# Mutating a minibinder against an SCP2 sterol-binding domain

The target is an SCP2 sterol-binding domain-containing protein from Actinomycetota.

Target sequence, possibly one domain of the protein: MAESVQEFFKELPGRADQSKTAGMNNSYLFDIEGAGQWLVAVEDGTVNVSEGGGDADTTITTSEETMMAVVRGEQNPTTAYMTGKLKIKGDMGAAMKLQKLF

Starting binder sequence: NELTPAEARRAVVALARLHARAVRRKIDRGDPGVADLFRRVYRSFLRRILPRISDPRRRKRAANLFGAKLHDFVPAQ

The two are predicted to dock like this:
């Protein structure tokens, strides 16, 4: 299990479940307050991650604490969105597919 | 009246099902106000379920289940 946001994004391309991400063509900018930005592109089962900002279909803004809770399975991301702990700008349909990456 | 874990699970799932179609429709249509819909849906959970669970850890699990079941009823694209 990842011990930090940095470790999670580093390991994401290799650990994402290809069967769950098949058919996805989405890009996400993760803006993790206090930690940095990561660009995640999911292309038909392949997940590519770049450190730093960039253009994406969907921007996810959240705190490092909330992100780690989601990664650990302690916080459901839809619930985090509904409670204001996670903000979404852009394609909401793409955002709802985000649970496939965790 | 305090819900048992089994009763809470059933109530959470039922409430999620009640809202899931409306959530899906708004996302599919790209309708403005999807964020407001999600806020109203969560407020419904706060009013109908949460007062019947006193333990904070059970409340957190119920809220997580609610979000998860909304997702289960709103298909990925």
């Amino acid at each position: 299990m990842a011990e930090s946001v940095q470790e999670f994004f580093k390991e994401l391309p290799g650990r994402a479940d290809q069967s769950k991400t098949a058919g996805m063509n989405n890009s996400y900018l993760f803006d993790i307050e206090g930690a940095g930005q990561w660009l995640v592109a999911v292309e038909d089962g392949t997940v590519n991650v770049s450190e730093g900002g960039g253009d994406a279909d969907t921007t996810i803004t959240t705190s490092e604490e909330t992100m780690m809770a989601v990664v650990r399975g302690e916080q459901n991301p839809t619930t985090a969105y509904m409670t204001g702990k996670l903000k979404i700008k852009g394609d909401m349909g793409a955002a709802m597919k985000l649970q496939k990456l965790f | 009246n305090e819900l048992t874990p089994a009763e809470a699970r059933r109530a959470v799932v039922a409430l999620a099902r009640l809202h899931a179609r409306a959530v899906r429709r708004k996302i599919d249509r790209g309708d403005p106000g999807v964020a407001d819909l999600f806020r109203r849906v969560y407020r419904s959970f706060l009013r109908r379920i949460l007062p019947r669970i006193s333990d904070p850890r059970r409340r957190k699990r119920a809220a997580n289940l609610f979000g998860a079941k909304l997702h289960d009823f709103v298909p990925a694209q």

All structures and binding outcomes here come from a model's predictions, and none has been measured experimentally.

## 1. N64S and L70Y

In binder helix 3, N64 hydrogen-bonds to the target's E74–N76 loop, and L70 rests against target M82. There is reason to expect that N64S with L70Y makes binding much weaker. The model cannot place this design reliably. Serine may be too short to reach the loop, or tyrosine too bulky beside M82. The starting design remains the baseline.

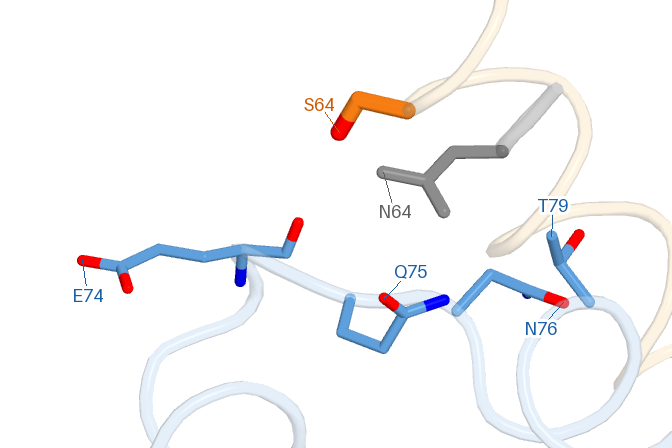
Binder N64S overlaid on the earlier pose, with the old side chain gray, the new one orange, and target E74, Q75, N76 and T79 blue. Here and below, any dashes link polar atoms that lie close in one sampled model; only those that persist from model to model count as bonds in the text.

## 2. L46E and H71Y

Binder L46, in helix 2, has no consistent target contact. H71, in helix 3, touches target M96 and Q99 and hydrogen-bonds to the M96 backbone. With L46E and H71Y in place, the target is predicted to be engaged far better than by the baseline.

Y71 keeps both neighbors but loses the hydrogen bond, binder V74 now meets target M96, and E46 makes no lasting contact. These contacts do not show which mutation helps. Both enter the baseline.

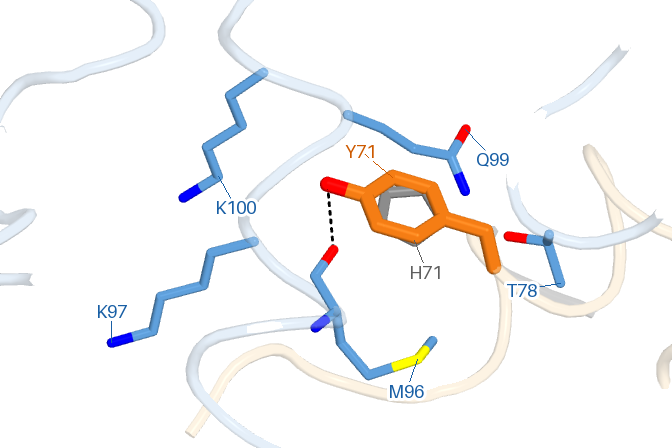
Binder H71Y beside target M96, K97 and Q99.

## 3. A63I and N64E

In binder helix 3, the A63 backbone hydrogen-bonds to target T79, while N64 bonds to the backbone of target E74 and N76. Introducing A63I and N64E sharply lowers predicted affinity.

The binder shifts: I63 only grazes target T79 and T83, while E64 bonds to target Q75 and touches T79. Binder I27, L70 and V74 lose their methionine contacts. Isoleucine may crowd a close approach, and glutamate cannot donate hydrogen bonds to backbone carbonyls as asparagine can. Neither is kept.

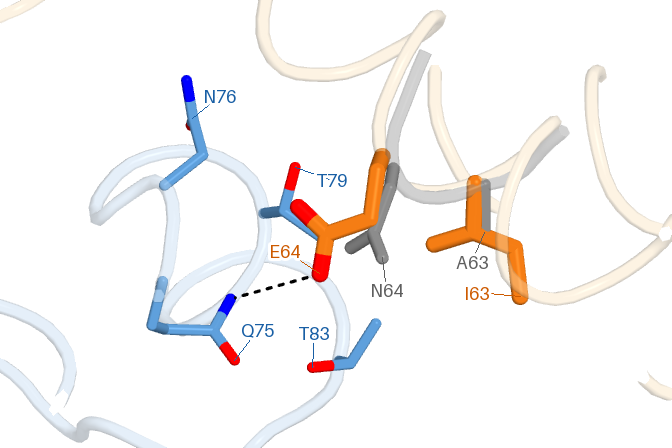
Binder A63I and N64E near target Q75, N76, T79 and T83, with the old binder overlaid on the new pose.

## 4. I27A and A68S

Binder I27, in helix 1, lies against target M92, and A68, in helix 3, skims target N76. With I27A and A68S, the binder appears in the model to bind less tightly.

S68 stays marginal, and A27 only brushes target M92, G93 and M96. Binder F73 gains contact with M96, but V74 loses it and Y71 leaves target Q99. Reduced hydrophobic surface at position 27 is a plausible cause, though it is not isolated. The baseline stands.

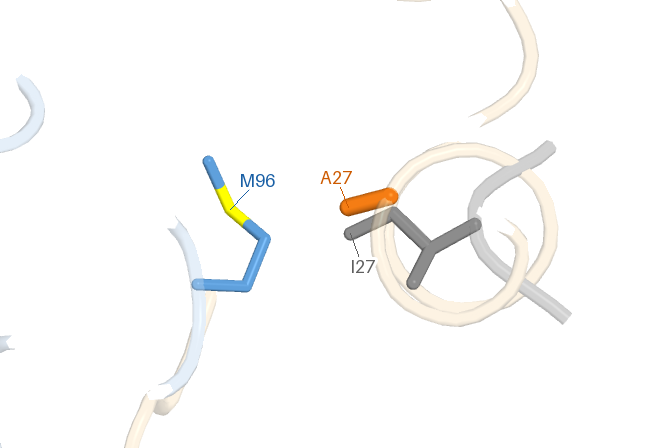
Binder I27A near target M96, with the old binder overlaid on the new pose.

## 5. I27T and F66I

Binder I27 contacts target M92, and F66, in helix 3, contacts target M82. The prediction is that I27T with F66I probably leaves the binder binding less tightly.

T27 meets target M96 instead, and I66 hardly reaches target T79 and M82, although binder F38 gains contacts with target T78 and M96. Both replacements are smaller, so either may cover its original methionine less well. Neither is carried forward.

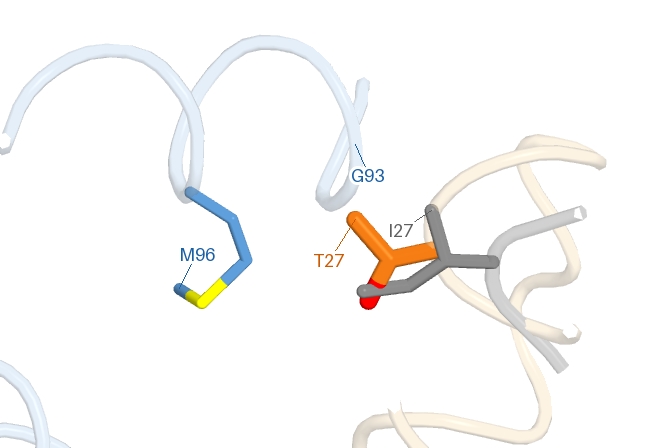
Binder I27T near target G93 and M96, with the old binder overlaid on the new pose.

## 6. Y42L

Binder Y42, in helix 2, sits against target M82 and T83. Summary for Y42L: a large predicted setback.

Leucine touches the same residues, but the binder shifts. Its F38 and N64 gain contacts, while I27 loses target M92 and V74 loses target M96. The tyrosine ring may set a spacing that lets the rest of the interface fit. The baseline keeps Y42.

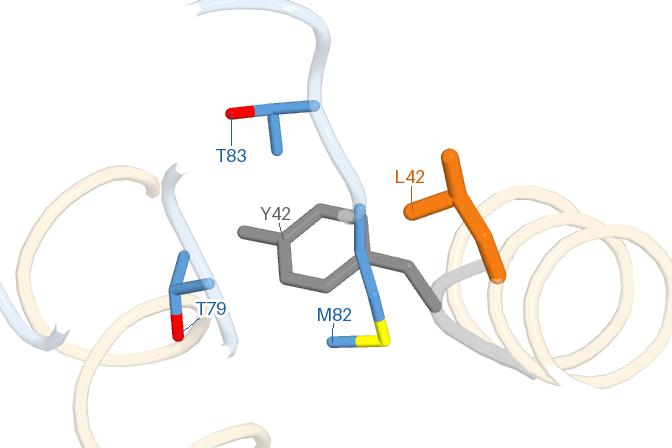
Binder Y42L beside target T79, M82 and T83.

## 7. Y71H

Binder Y71 touches target M96 and Q99, and this mutation restores the starting histidine. There is reason to expect that Y71H makes binding stronger.

H71 keeps those contacts and regains the hydrogen bond to the M96 backbone, which likely explains its advantage. This design becomes the baseline. It differs from the start only by L46E, so the gain in design 2 traces to that mutation, for reasons the contacts do not reveal.

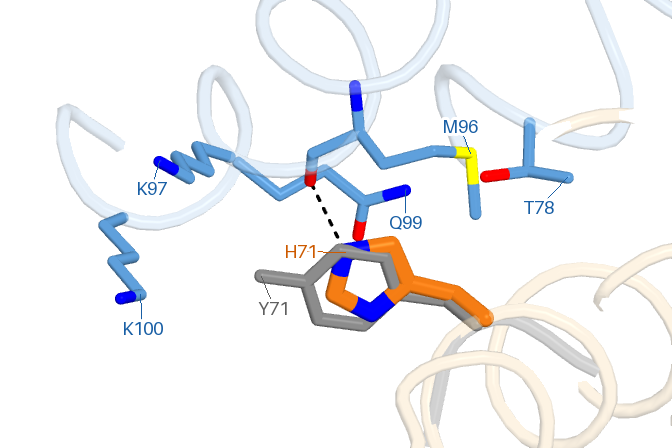
Binder Y71H beside target M96, K97 and Q99.

## 8. V12I and P75M

Neither binder V12, in helix 1, nor P75, at the end of helix 3, consistently touches the target. With V12I and P75M in place, the target is predicted to be engaged much better than by the baseline.

I12 still has no regular partner, while M75 reaches target M96. A flexible, nonpolar side chain may extend the hydrophobic patch, and removing proline may steady the helix end. V12I could also contribute through the binder's fold. Both join the baseline.

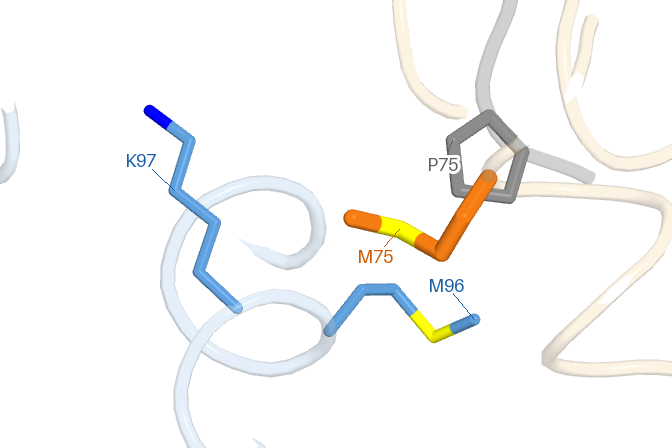
Binder P75M beside target M96 and K97.

## 9. R39M and A63L

Binder R39, in helix 2, grazes target M82, and the A63 backbone bonds to target T79. Introducing R39M and A63L greatly lowers computed affinity.

No dependable binding arrangement emerges. As in design 3, a larger residue at position 63 may keep helix 3 from approaching T79, although both designs carry a second mutation. The baseline is unchanged.

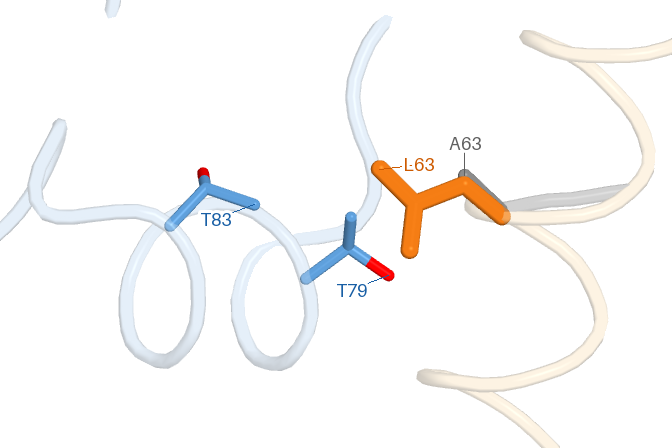
Binder A63L overlaid on the earlier pose, near target T79 and T83.

## 10. F38Y

Binder F38, in helix 2, nestles among target Y81, M82 and M92. With F38Y, the binder appears in the model to bind about as tightly.

Y38 retains Y81 and M82 but not M92. Target M96 also loses its hydrogen bond from binder H71 and its contacts with V74 and M75. Keeping the aromatic ring may be what matters, though it is unclear why these losses cost so little. F38 stays.

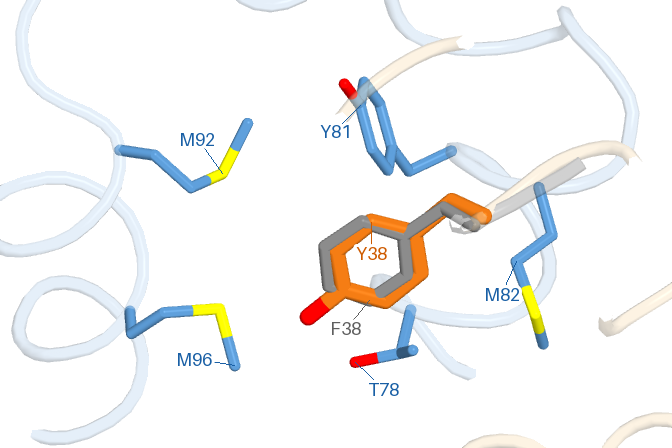
Binder F38Y among target Y81, M82, M92 and M96.

## 11. F66M and A68Q

Binder F66 leans on target M82, while A68 lies at the edge of target N76. Probably, F66M with A68Q leaves predicted binding about as tight as before.

Q68 hydrogen-bonds to N76, and binder K60 bonds to target Q75 but nears the like-charged target K85. M66 only brushes M82, binder L70 loses that residue, and F38 loses target M92. Polar gains may offset poorer packing. Neither mutation is adopted.

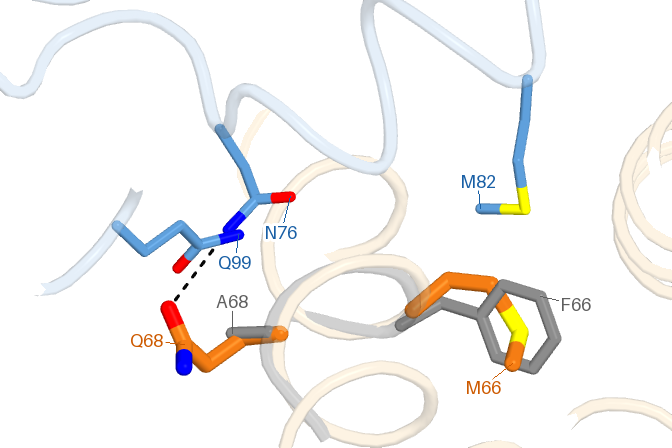
Binder F66M and A68Q with target N76, M82 and Q99.

## 12. G67L and L70P

In binder helix 3, the G67 backbone hydrogen-bonds to target T79, and L70 contacts target M82. Summary for G67L with L70P: a major setback in predicted binding.

The model finds no convincing placement. Leucine probably needs room that is unavailable beside T79, and proline within a helix tends to disrupt it. Either could suffice, and the baseline takes neither.

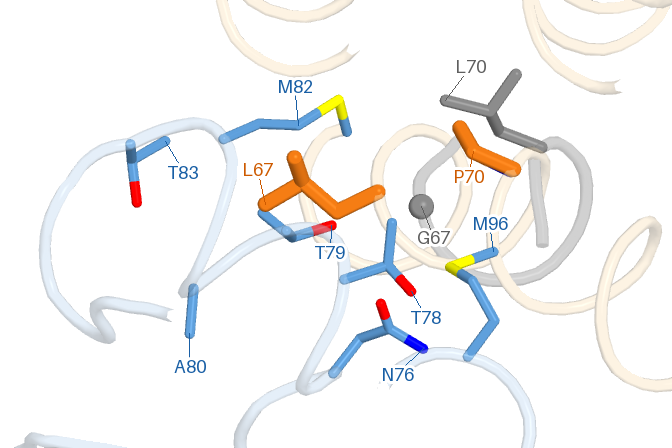
Binder G67L and L70P overlaid on the earlier pose, near target T78, T79 and M82.

## 13. V74E and M75Q

Binder V74 and M75 both touch target M96 from the end of helix 3. There is reason to expect that V74E with M75Q makes binding far weaker.

The new glutamate scarcely reaches M96, and the glutamine has no stable contact. Binder H71 loses its hydrogen bond, and F38 loses target M92. Polar side chains seem poor partners for this hydrophobic patch, although the two effects are not separated. The baseline holds.

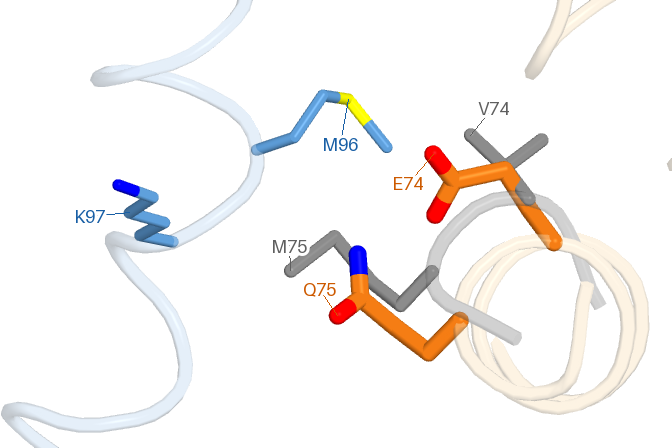
Binder V74E and M75Q beside target M96 and K97.

## 14. R39F and G67L

Binder R39 has only glancing contact with target M82, and G67 bonds through its backbone to target T79. With R39F and G67L in place, modelled engagement of the target is far worse than with the baseline.

The binder's position is again uncertain. G67L is shared with design 12, which supports crowding at T79 as a cause without excluding a cost from R39F. Both are dropped.

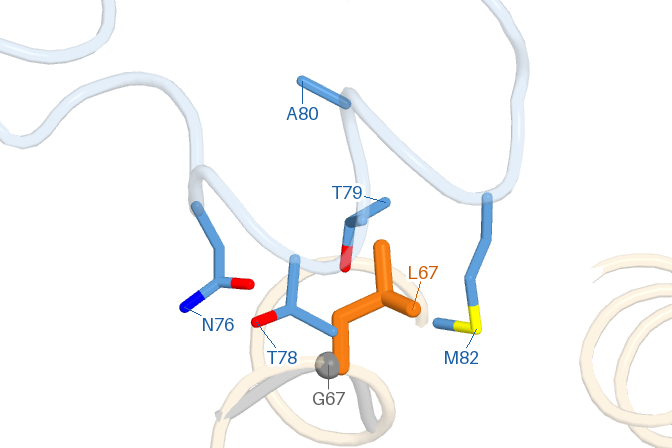
Binder G67L overlaid on the earlier pose, near target N76, T78, T79 and M82.

## 15. F38N

The ring of binder F38 contacts target Y81, M82 and M92. Introducing F38N steeply lowers expected affinity.

The binder adopts a different pose, with N38 against target T78. Since tyrosine is tolerated here, the likely requirement is a broad aromatic surface, which a small polar amide cannot supply. The baseline retains F38.

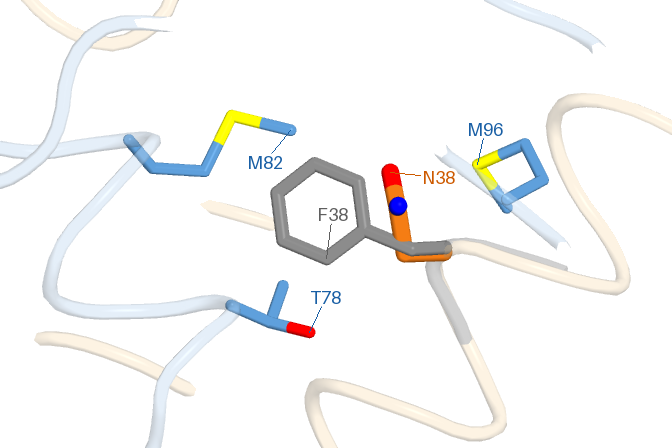
Binder F38N near target T78, M82 and M96, with the old binder overlaid on the new pose.

## 16. N64Y and V74F

Binder N64 hydrogen-bonds to the backbone of target E74 and N76, and binder V74 touches target M96. With N64Y and V74F, the binder appears in the prediction to bind much less tightly.

Y64 lies along the target loop without those bonds, while F74 still meets M96. Binder G67 loses its bond to target T79, and F38 loses target M92. Lost hydrogen bonds may explain the drop, and either new ring could hinder seating of helix 3. Neither is kept.

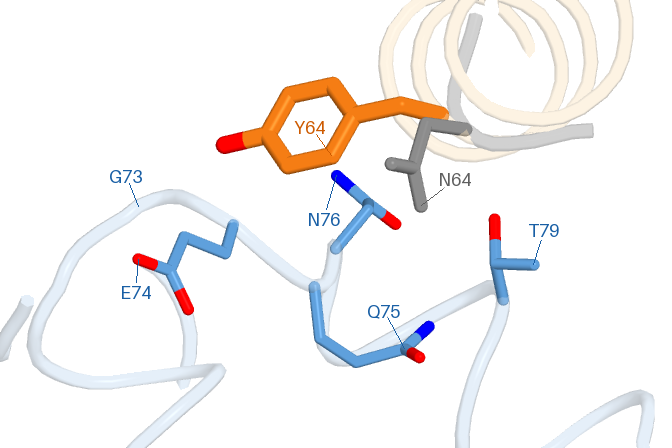
Binder N64Y beside target E74, Q75, N76 and T79.

## 17. V41L

Binder V41, in helix 2, just brushes target M82. V41L probably leaves computed binding about as tight as the baseline's.

L41 makes no persistent target contact, and binder F38 loses target M92. The position seems peripheral enough to accept a similar nonpolar residue. V41 stays in the baseline.

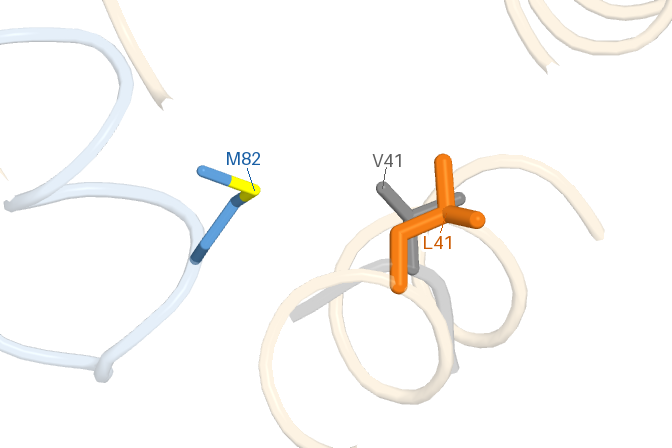
Binder V41L near target M82.

## 18. R39Y and L70D

Binder R39 skims target M82, and L70 sits against it. Summary for R39Y with L70D: a large predicted setback.

The model yields no trustworthy complex. Burying a charged aspartate against methionine is likely costly, but R39Y may contribute too. The baseline is unchanged.

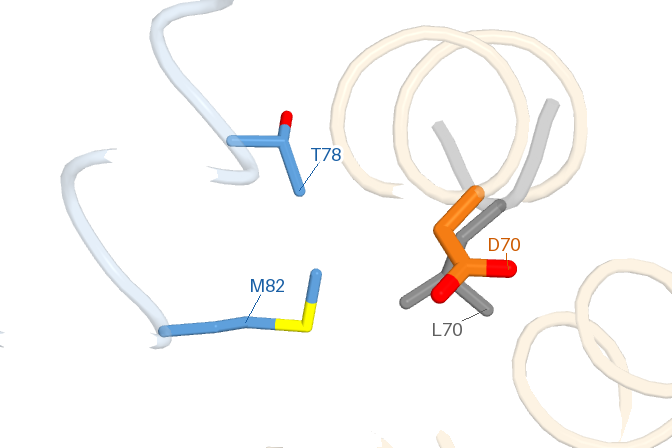
Binder L70D overlaid on the earlier pose, near target T78 and M82.

## What the predictions favor

The best overall is design 8, carrying V12I, L46E and P75M. It is predicted to bind far better than the start, and its interface is modelled with confidence.

Final binder sequence: NELTPAEARRAIVALARLHARAVRRKIDRGDPGVADLFRRVYRSFERRILPRISDPRRRKRAANLFGAKLHDFVMAQ

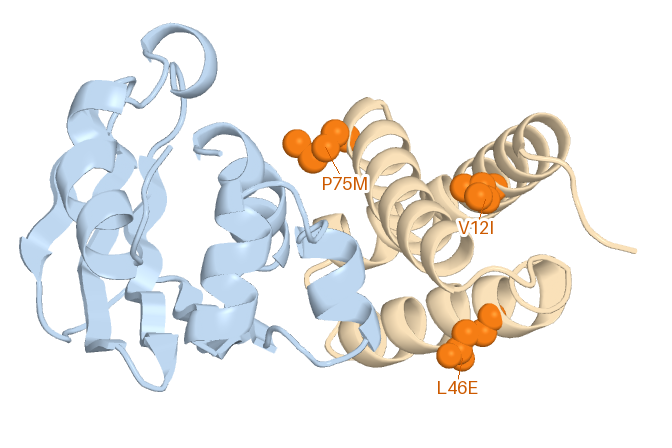
The final complex, with the target pale blue, the binder pale orange, and the side chains changed by V12I, L46E and P75M as orange spheres.

The predictions favor hydrophobic cover for target M82, M92 and M96. Binder F38, Y42, F66 and L70 surround M82; I27, V34 and F38 meet M92; and I27, H71, V74 and M75 meet M96. Single mutations support an aromatic ring at binder position 38, tyrosine over leucine at 42, and hydrogen-bonding histidine over tyrosine at 71. Glutamate is favored over leucine at 46 despite having no lasting target contact.

Paired mutations give less certain guidance. They favor small binder residues at 63 and 67, where the backbone bonds to target T79, and asparagine at 64 to bond with the target's loop backbone. They also favor nonpolar side chains at binder positions 27, 70, 74 and 75.

The changes to avoid, on these predictions, are bulk at 63 or 67, loss of the ring at 38 or 42, proline at 70, and short or polar replacements facing the methionines. Replacing binder R39 also merits caution: every such design fares badly, though always alongside another suspect mutation.